# Nanobody substitutions against bacteriophage lambda head decoration protein D

Target, bacteriophage lambda head decoration protein D: MFLKKKQTYQNDPSFISSYHSISRTRTATQDMGKEIGGKIILKAGSVYPANDETAEGIVVNDVDLTNGGYPVAVLVEGYVYEDRLPEEVTPEAKAVLKEIKFEAYNHGGE

Starting nanobody, numbered sequentially along the chain: QVQLVESGGGLVQAGGSLRLSCAASGAIHKITMMTWFRQAPGKEREFVAAVEVSDGDTTYLPSVKGRFTISRDNAKNTVYLQMSSLKPEDTAVYYCGGMNFIFGRGFKIEQYWGQGTQVTVSS

Backbone model:
Amino acid sequence: MFLKKKQTYQNDPSFISSYHSISRTRTATQDMGKEIGGKIILKAGSVYPANDETAEGIVVNDVDLTNGGYPVAVLVEGYVYEDRLPEEVTPEAKAVLKEIKFEAYNHGGE
Amino acid sequence: QVQLVESGGGLVQAGGSLRLSCAASGAIHKITMMTWFRQAPGKEREFVAAVEVSDGDTTYLPSVKGRFTISRDNAKNTVYLQMSSLKPEDTAVYYCGGMNFIFGRGFKIEQYWGQGTQVTVSS
Repeated sequence: MFLKKKQTYQNDPSFISSYHSISRTRTATQDMGKEIGGKIILKAGSVYPANDETAEGIVVNDVDLTNGGYPVAVLVEGYVYEDRLPEEVTPEAKAVLKEIKFEAYNHGGE
Repeated sequence: QVQLVESGGGLVQAGGSLRLSCAASGAIHKITMMTWFRQAPGKEREFVAAVEVSDGDTTYLPSVKGRFTISRDNAKNTVYLQMSSLKPEDTAVYYCGGMNFIFGRGFKIEQYWGQGTQVTVSS
């Protein structure tokens, strides 16, 4: 007897430009998340796996890691509005994210 | 649309080995990641291992890293979990999982599960 259990989650990430992008599936682990309200959450827009020279891309969806690791979508190529991310991308991470172009949504800054 | 069938569970002594199998059928071309989760009585379901279909990249629960190996046979659409140096705390129902990430205007996640196979590790 096989049970198909389908879970649907739609996330409209405002930080991804309307241009072409490539995302890959990766596994997020608890050390990548932050404690928020008794949960361990990896927020969409976070640098995966870390915001440093090990960076591979930008997390596309929120994921709850409270009970261990979980699959997550990671943008590895495309255009990203940097000022819409939850945290600034470090220079070290930007240096290795060669296929991601960081743009400003609000030209003129704040 | 996707069926996952686990097999290979059983009773084994501590220090022993088991190999779990998960045969995938149906609309499997959509699956981008295959996973193993486990659930012990009275506990939440716990991630064990994952393998990415596209490049074979693997990730493990820290407590099983070095003892468990996930692998995939593309020709047979089967994923394996080779378990060695088994401990009583590995006792659980082991579930095979499949993930489909659909990208477009936003994205959609479809998740599929098998029925589970019992692994019991005795002292």

All structures and outcomes here are a model's predictions of binding, not measurements.

## M33E + F103V

This mutant underperforms the baseline, the starting nanobody, in silico. Baseline M33 in CDR1 lies against target T25, R26 and P71, while F103 in CDR3 covers target S23 and A73. The mutant cannot be placed reliably. Either the charge at 33 or the smaller side chain at 103 could be responsible.

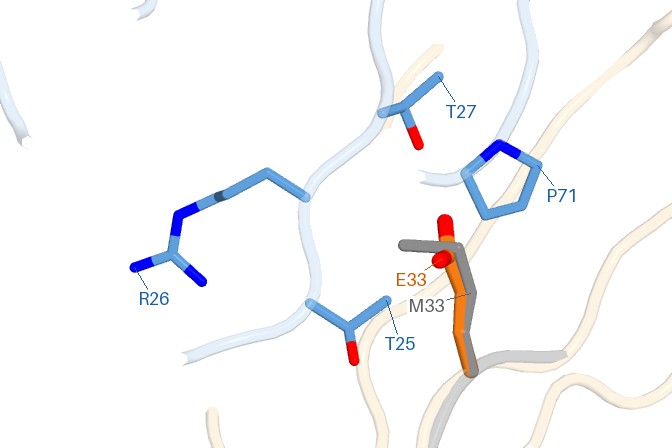
M33E laid onto the baseline pose near target T25, R26, T27 and P71, with the old side chain gray, the new one orange and target residues blue. In every panel, a dashed line is a polar contact in that particular model; the text goes by what most predictions agree on, which may be fewer bonds.

## I109M

The substitution is predicted to be harmless. I109 in CDR3 only grazes target Q7, T8 and N61, whereas methionine rests against target Y9 and pairs with its backbone. Binder F107 and Q111 also gain backbone hydrogen bonds, to target N11 and Q7. The extra contacts bring no clear advantage, and the baseline stays.

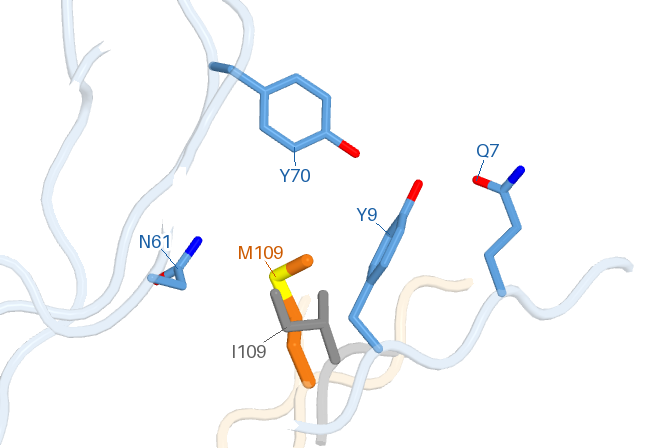
I109M with target Q7, Y9, N61 and Y70.

## E52Y + F107W

By the model, this mutant is far less likely to bind. In the baseline, E52 in CDR2 forms a salt bridge with target R26, and F107 in CDR3 sits against target V60 and N61. No dependable pose emerges. The larger rings may crowd either site, but their effects cannot be separated.

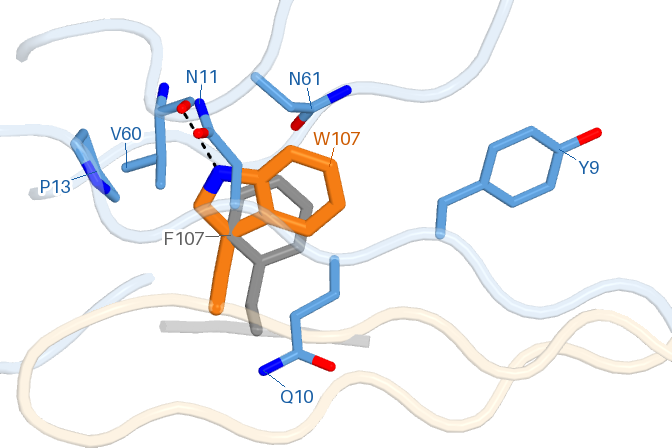
F107W with target Y9, Q10, N11, P13, V60 and N61.

## T32I + E52D

The pair is predicted to be harmful. Isoleucine lacks the hydroxyl that CDR1's T32 can offer in its hydrogen bond to target T25. Aspartate keeps the charge of E52 but has less reach toward target R26. With the mutant's placement uncertain, either explanation is possible.

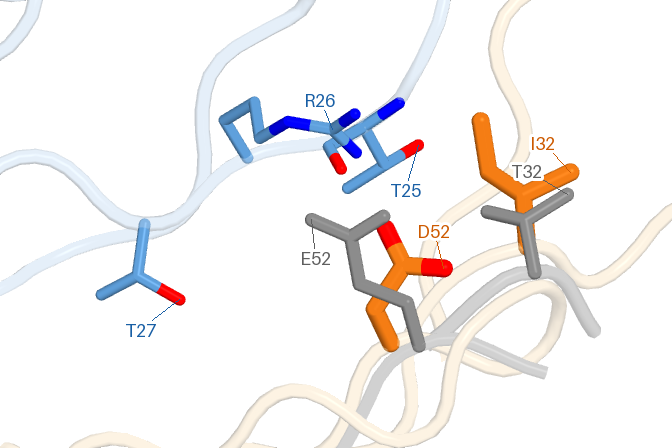
T32I and E52D with target T25, R26 and T27.

## E52S + Q111E

This mutant performs level with the baseline in silico and is not kept. Serine gives up the salt bridge to target R26 and finds no lasting partner. In CDR3, E111 retains the glutamine's hydrogen bond to target Y70 and adds contact and backbone pairing with target K6. Either the salt bridge is dispensable or these gains offset its loss.

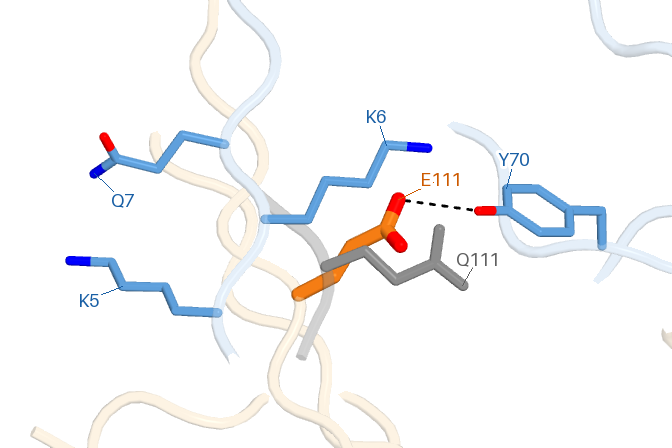
Q111E with target K5, K6, Q7 and Y70.

## F101T + Q111W

The model makes this mutant less likely to bind and gives it no trustworthy pose. Baseline F101 in CDR3 spans target T25, P71, V72 and A73, a mostly nonpolar patch that threonine is probably too small to cover. Tryptophan could also disrupt the hydrogen bond from position 111 to target Y70.

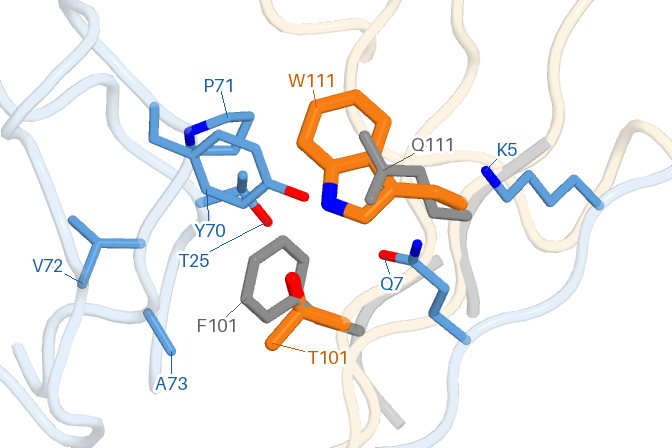
F101T and Q111W laid onto the baseline pose near target Q7, T25, Y70, P71, V72 and A73.

## F103L

In silico, leucine makes little difference, so the baseline stands. The phenylalanine's contacts with target S23 and A73 dwindle to a brush with S23. Meanwhile, binder F107 gains a backbone hydrogen bond to target N11 and contact with P13, and binder I109 settles against target N61. The loop seems able to compensate for the missing ring.

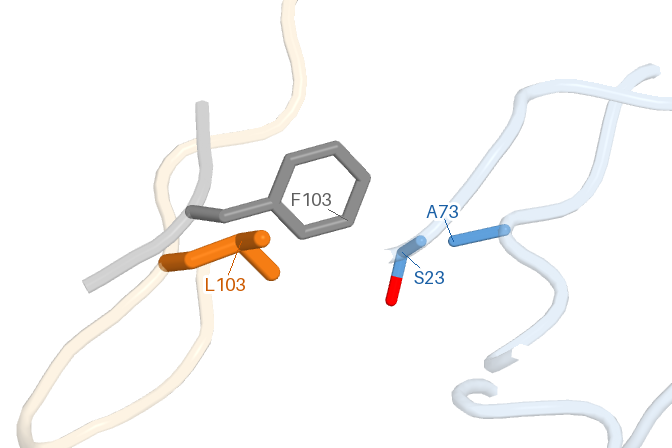
F103L with target S23 and A73.

## F101V + F107K

Together these substitutions underperform in silico. They remove two CDR3 rings, one from the target's T25, P71, V72 and A73 patch and one from target V60 and N61. The mutant's pose is unresolved. Lost nonpolar surface is a plausible cause, though neither site can be singled out.

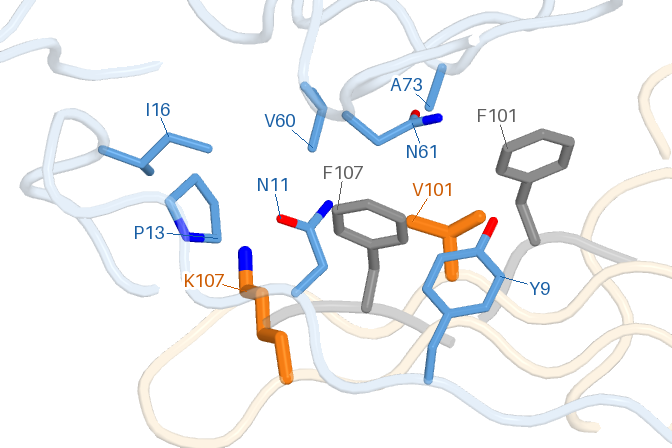
F101V and F107K with target Y9, N11, P13, I16, V60, N61 and A73.

## I109V

Valine is predicted to be harmless and is not carried forward. Like methionine, it trades the isoleucine's glancing contacts for contact and backbone pairing with target Y9. Framework W113 also reaches target L3. Side-chain size seems to matter little here, as might be expected of a backbone interaction.

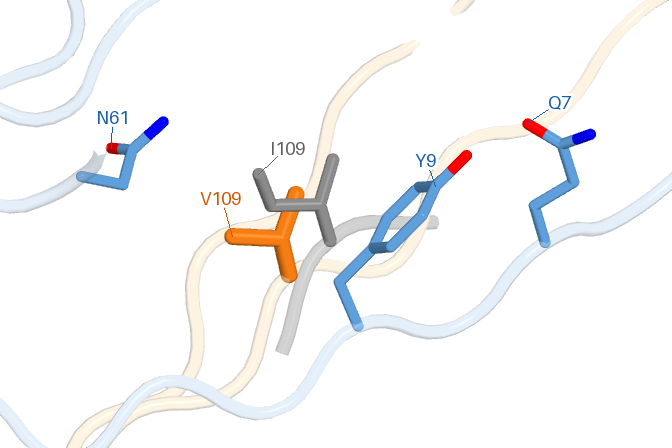
I109V with target Q7, Y9 and N61.

## E52Y + F101Y

This mutant is less likely to bind, by the model, and has no well-defined pose. Tyrosine at 52 removes the charge facing target R26, while tyrosine at 101 brings a hydroxyl to the nonpolar patch around target P71, V72 and A73. Both E52Y mutants fall behind, but each carries a second substitution that could explain it.

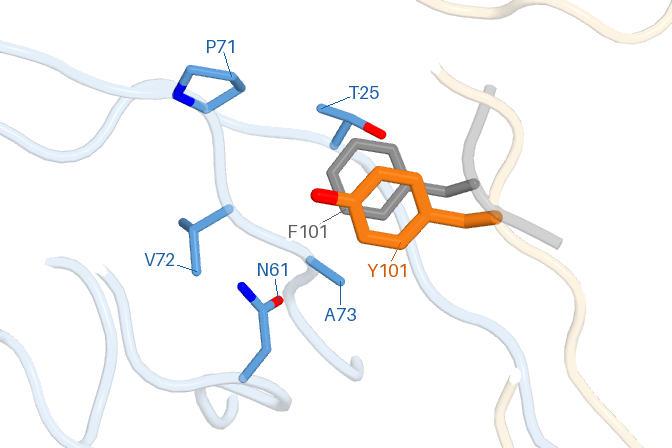
F101Y with target T25, N61, P71, V72 and A73.

## F107L

The predicted effect is neutral, leaving the baseline unchanged. Leucine keeps the contacts with target V60 and N61, adds N11 and A73, and pairs with the N11 backbone. Binder D55 loses its salt bridge to target R26. An aliphatic side chain appears adequate at 107 in this setting.

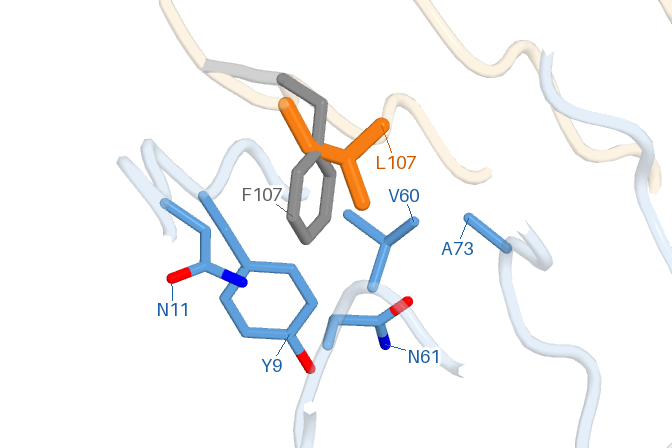
F107L with target Y9, N11, V60, N61 and A73.

## E52K

Lysine is predicted to be very harmful. It replaces the salt-bridge partner of target R26 with a positive charge, and the model no longer places the nanobody with confidence. Since serine was tolerated alongside Q111E, repulsion from target R26 and nearby R24 is a likelier explanation than the lost bridge alone.

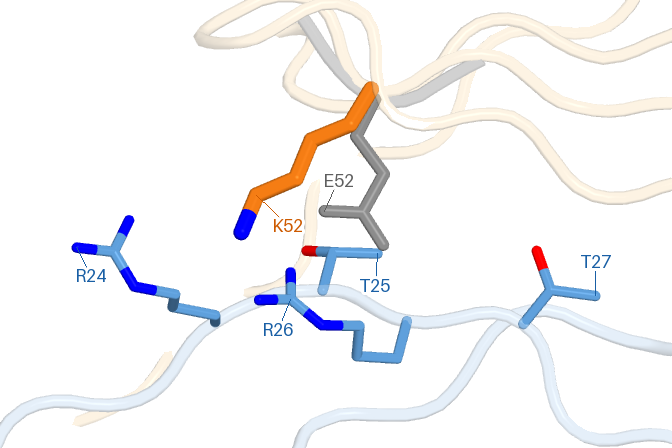
E52K laid onto the baseline pose near target R24, T25, R26 and T27.

## M99F

This mutant outperforms the baseline in silico and replaces it. At the base of CDR3, phenylalanine meets the same target residues as methionine, Y70 and P71, and its flat ring probably fits their rings more closely. Binder M33 also gains contact with target T27, while framework R45 and F47 reach target F2 and G68, respectively.

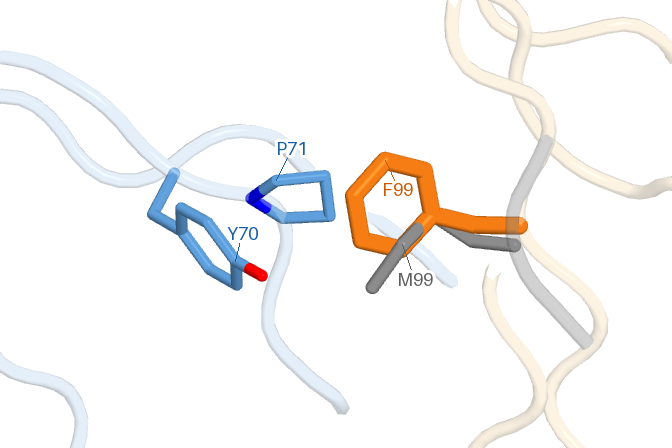
M99F with target Y70 and P71.

## F99W + F103L

By the model, this mutant is far more likely to bind, and it becomes the baseline. W99 keeps target Y70 and P71, now with a broader ring. Position 103 moves from target S23 and A73 to the more hydrophobic I16 and V60. The backbones of binder G104 and F107 gain hydrogen bonds to target D12. Binder R45 and Y95 lose target F2, and binder R105 loses its backbone hydrogen bond to target Y9.

F103L alone was neutral on the earlier baseline, which points toward tryptophan. However, leucine now has different partners, so the gain may need both substitutions.

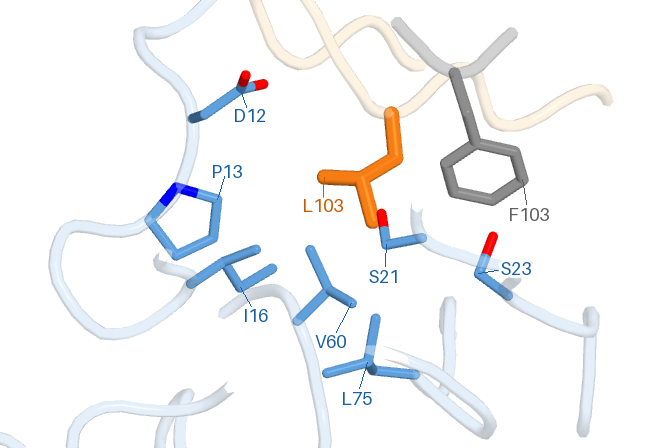
F103L with target D12, P13, I16, S21, S23, V60 and L75.

## W99Y

Tyrosine underperforms by a wide margin in silico, so W99 stays. The new ring retains target P71 but loses Y70. Hydrogen bonds from binder G104 and F107 to target D12, and from binder E110 to target Q7, also disappear. Phenylalanine reached both target rings earlier, so the hydroxyl may be part of the problem, and a poor fit here may unsettle the rest of CDR3.

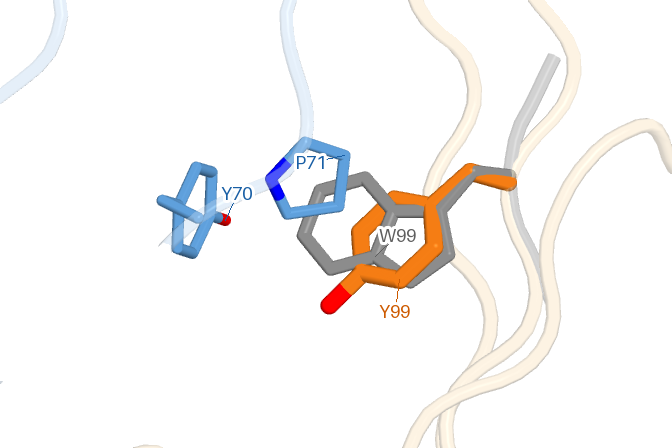
W99Y with target Y70 and P71.

## I109R

Arginine is predicted to be harmless but is not adopted. Backbone pairing at 109 shifts from target T8 to Y9, which the new residue also lies against. Binder F107 likewise switches from target Q10 to N11 and gains contact with Y9. Binder G104 and G106 lose their bonds to target D12, while binder T32 gains contact with target T25. CDR3 appears to slide by one residue along the target strand at little net cost.

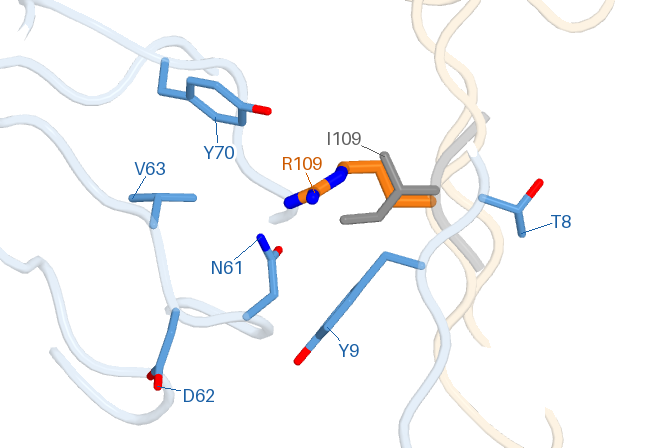
I109R with target T8, Y9, N61, D62, V63 and Y70.

## G104P

The model predicts this CDR3 substitution to be harmful, and the baseline is retained. The backbone of G104 hydrogen-bonds to target D12, whereas proline only skims target D12, Y19 and S21. Binder L103 loses target I16, and binder F107 loses its bond to D12. Proline has no backbone NH to donate, and its rigid ring probably distorts the turn.

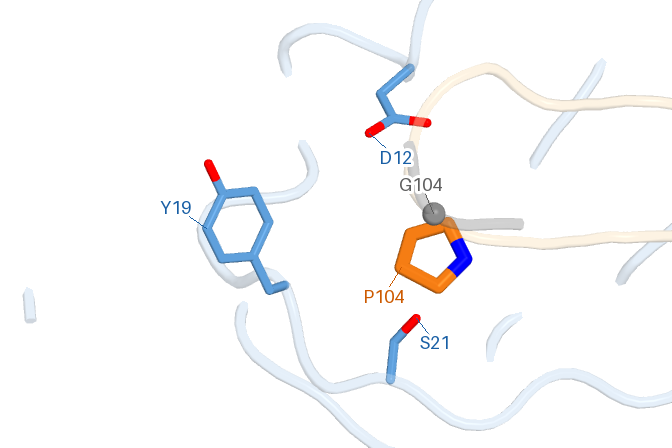
G104P with target D12, Y19 and S21.

## F107L + E110D

This mutant underperforms in silico and is set aside. L107 preserves contact with target V60, N61 and A73 and backbone pairing with Q10, but loses its other contact with Q10 and the bond to D12. In CDR3, D110 engages target Q7 much as glutamate does. Binder G104 and E44 lose hydrogen bonds to target D12 and N67, respectively. F107L was neutral earlier, so either the rearranged loop depends more on the ring or the shorter acid contributes.

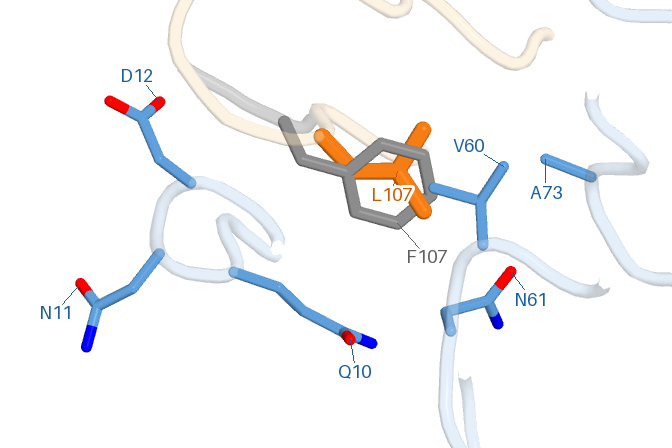
F107L with target Q10, N11, D12, V60, N61 and A73.

## The best design

The best design carries M99W + F103L. It far outperforms the starting nanobody in silico, and its interface is predicted with confidence.

Final sequence: QVQLVESGGGLVQAGGSLRLSCAASGAIHKITMMTWFRQAPGKEREFVAAVEVSDGDTTYLPSVKGRFTISRDNAKNTVYLQMSSLKPEDTAVYYCGGWNFILGRGFKIEQYWGQGTQVTVSS

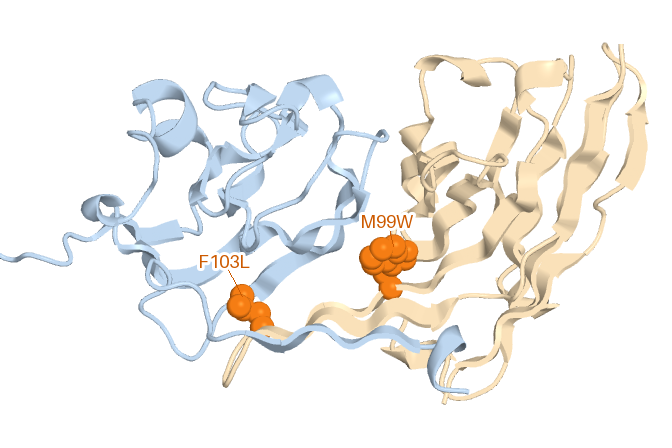
The whole final complex, with the target pale blue, the binder pale orange and the side chains that differ from the start as orange spheres.

## What the predictions favor against this target

The predictions favor a large aromatic side chain at binder position 99, against target Y70 and P71. Phenylalanine improves on methionine, tryptophan gives the best design, and tyrosine is a poor replacement for it. Binder F101, over target T25, P71, V72 and A73, and F107, over target V60, N61 and A73, are best retained, although the evidence against replacing them comes only from double mutants. With W99, leucine suits position 103 beside target I16 and V60.

CDR3 also supplies backbone hydrogen bonds. Binder residues 104 to 107 bond to target D12, an arrangement that favors glycine over proline at 104. Binder residues 107, 109, 111 and 113 pair with target Q10, T8, K6 and K4, respectively. Position 109 is permissive, accepting isoleucine, methionine, valine or arginine.

Around this core, binder T32 and M33 meet the target strand near T25, and framework F37 and F47 cover target Y70 and G69. None is varied alone, so their importance is uncertain. In CDR2, acidic E52 and D55 complement target R24 and R26. The clearest things to avoid, by these predictions, are lysine at 52, tyrosine at 99 and proline at 104.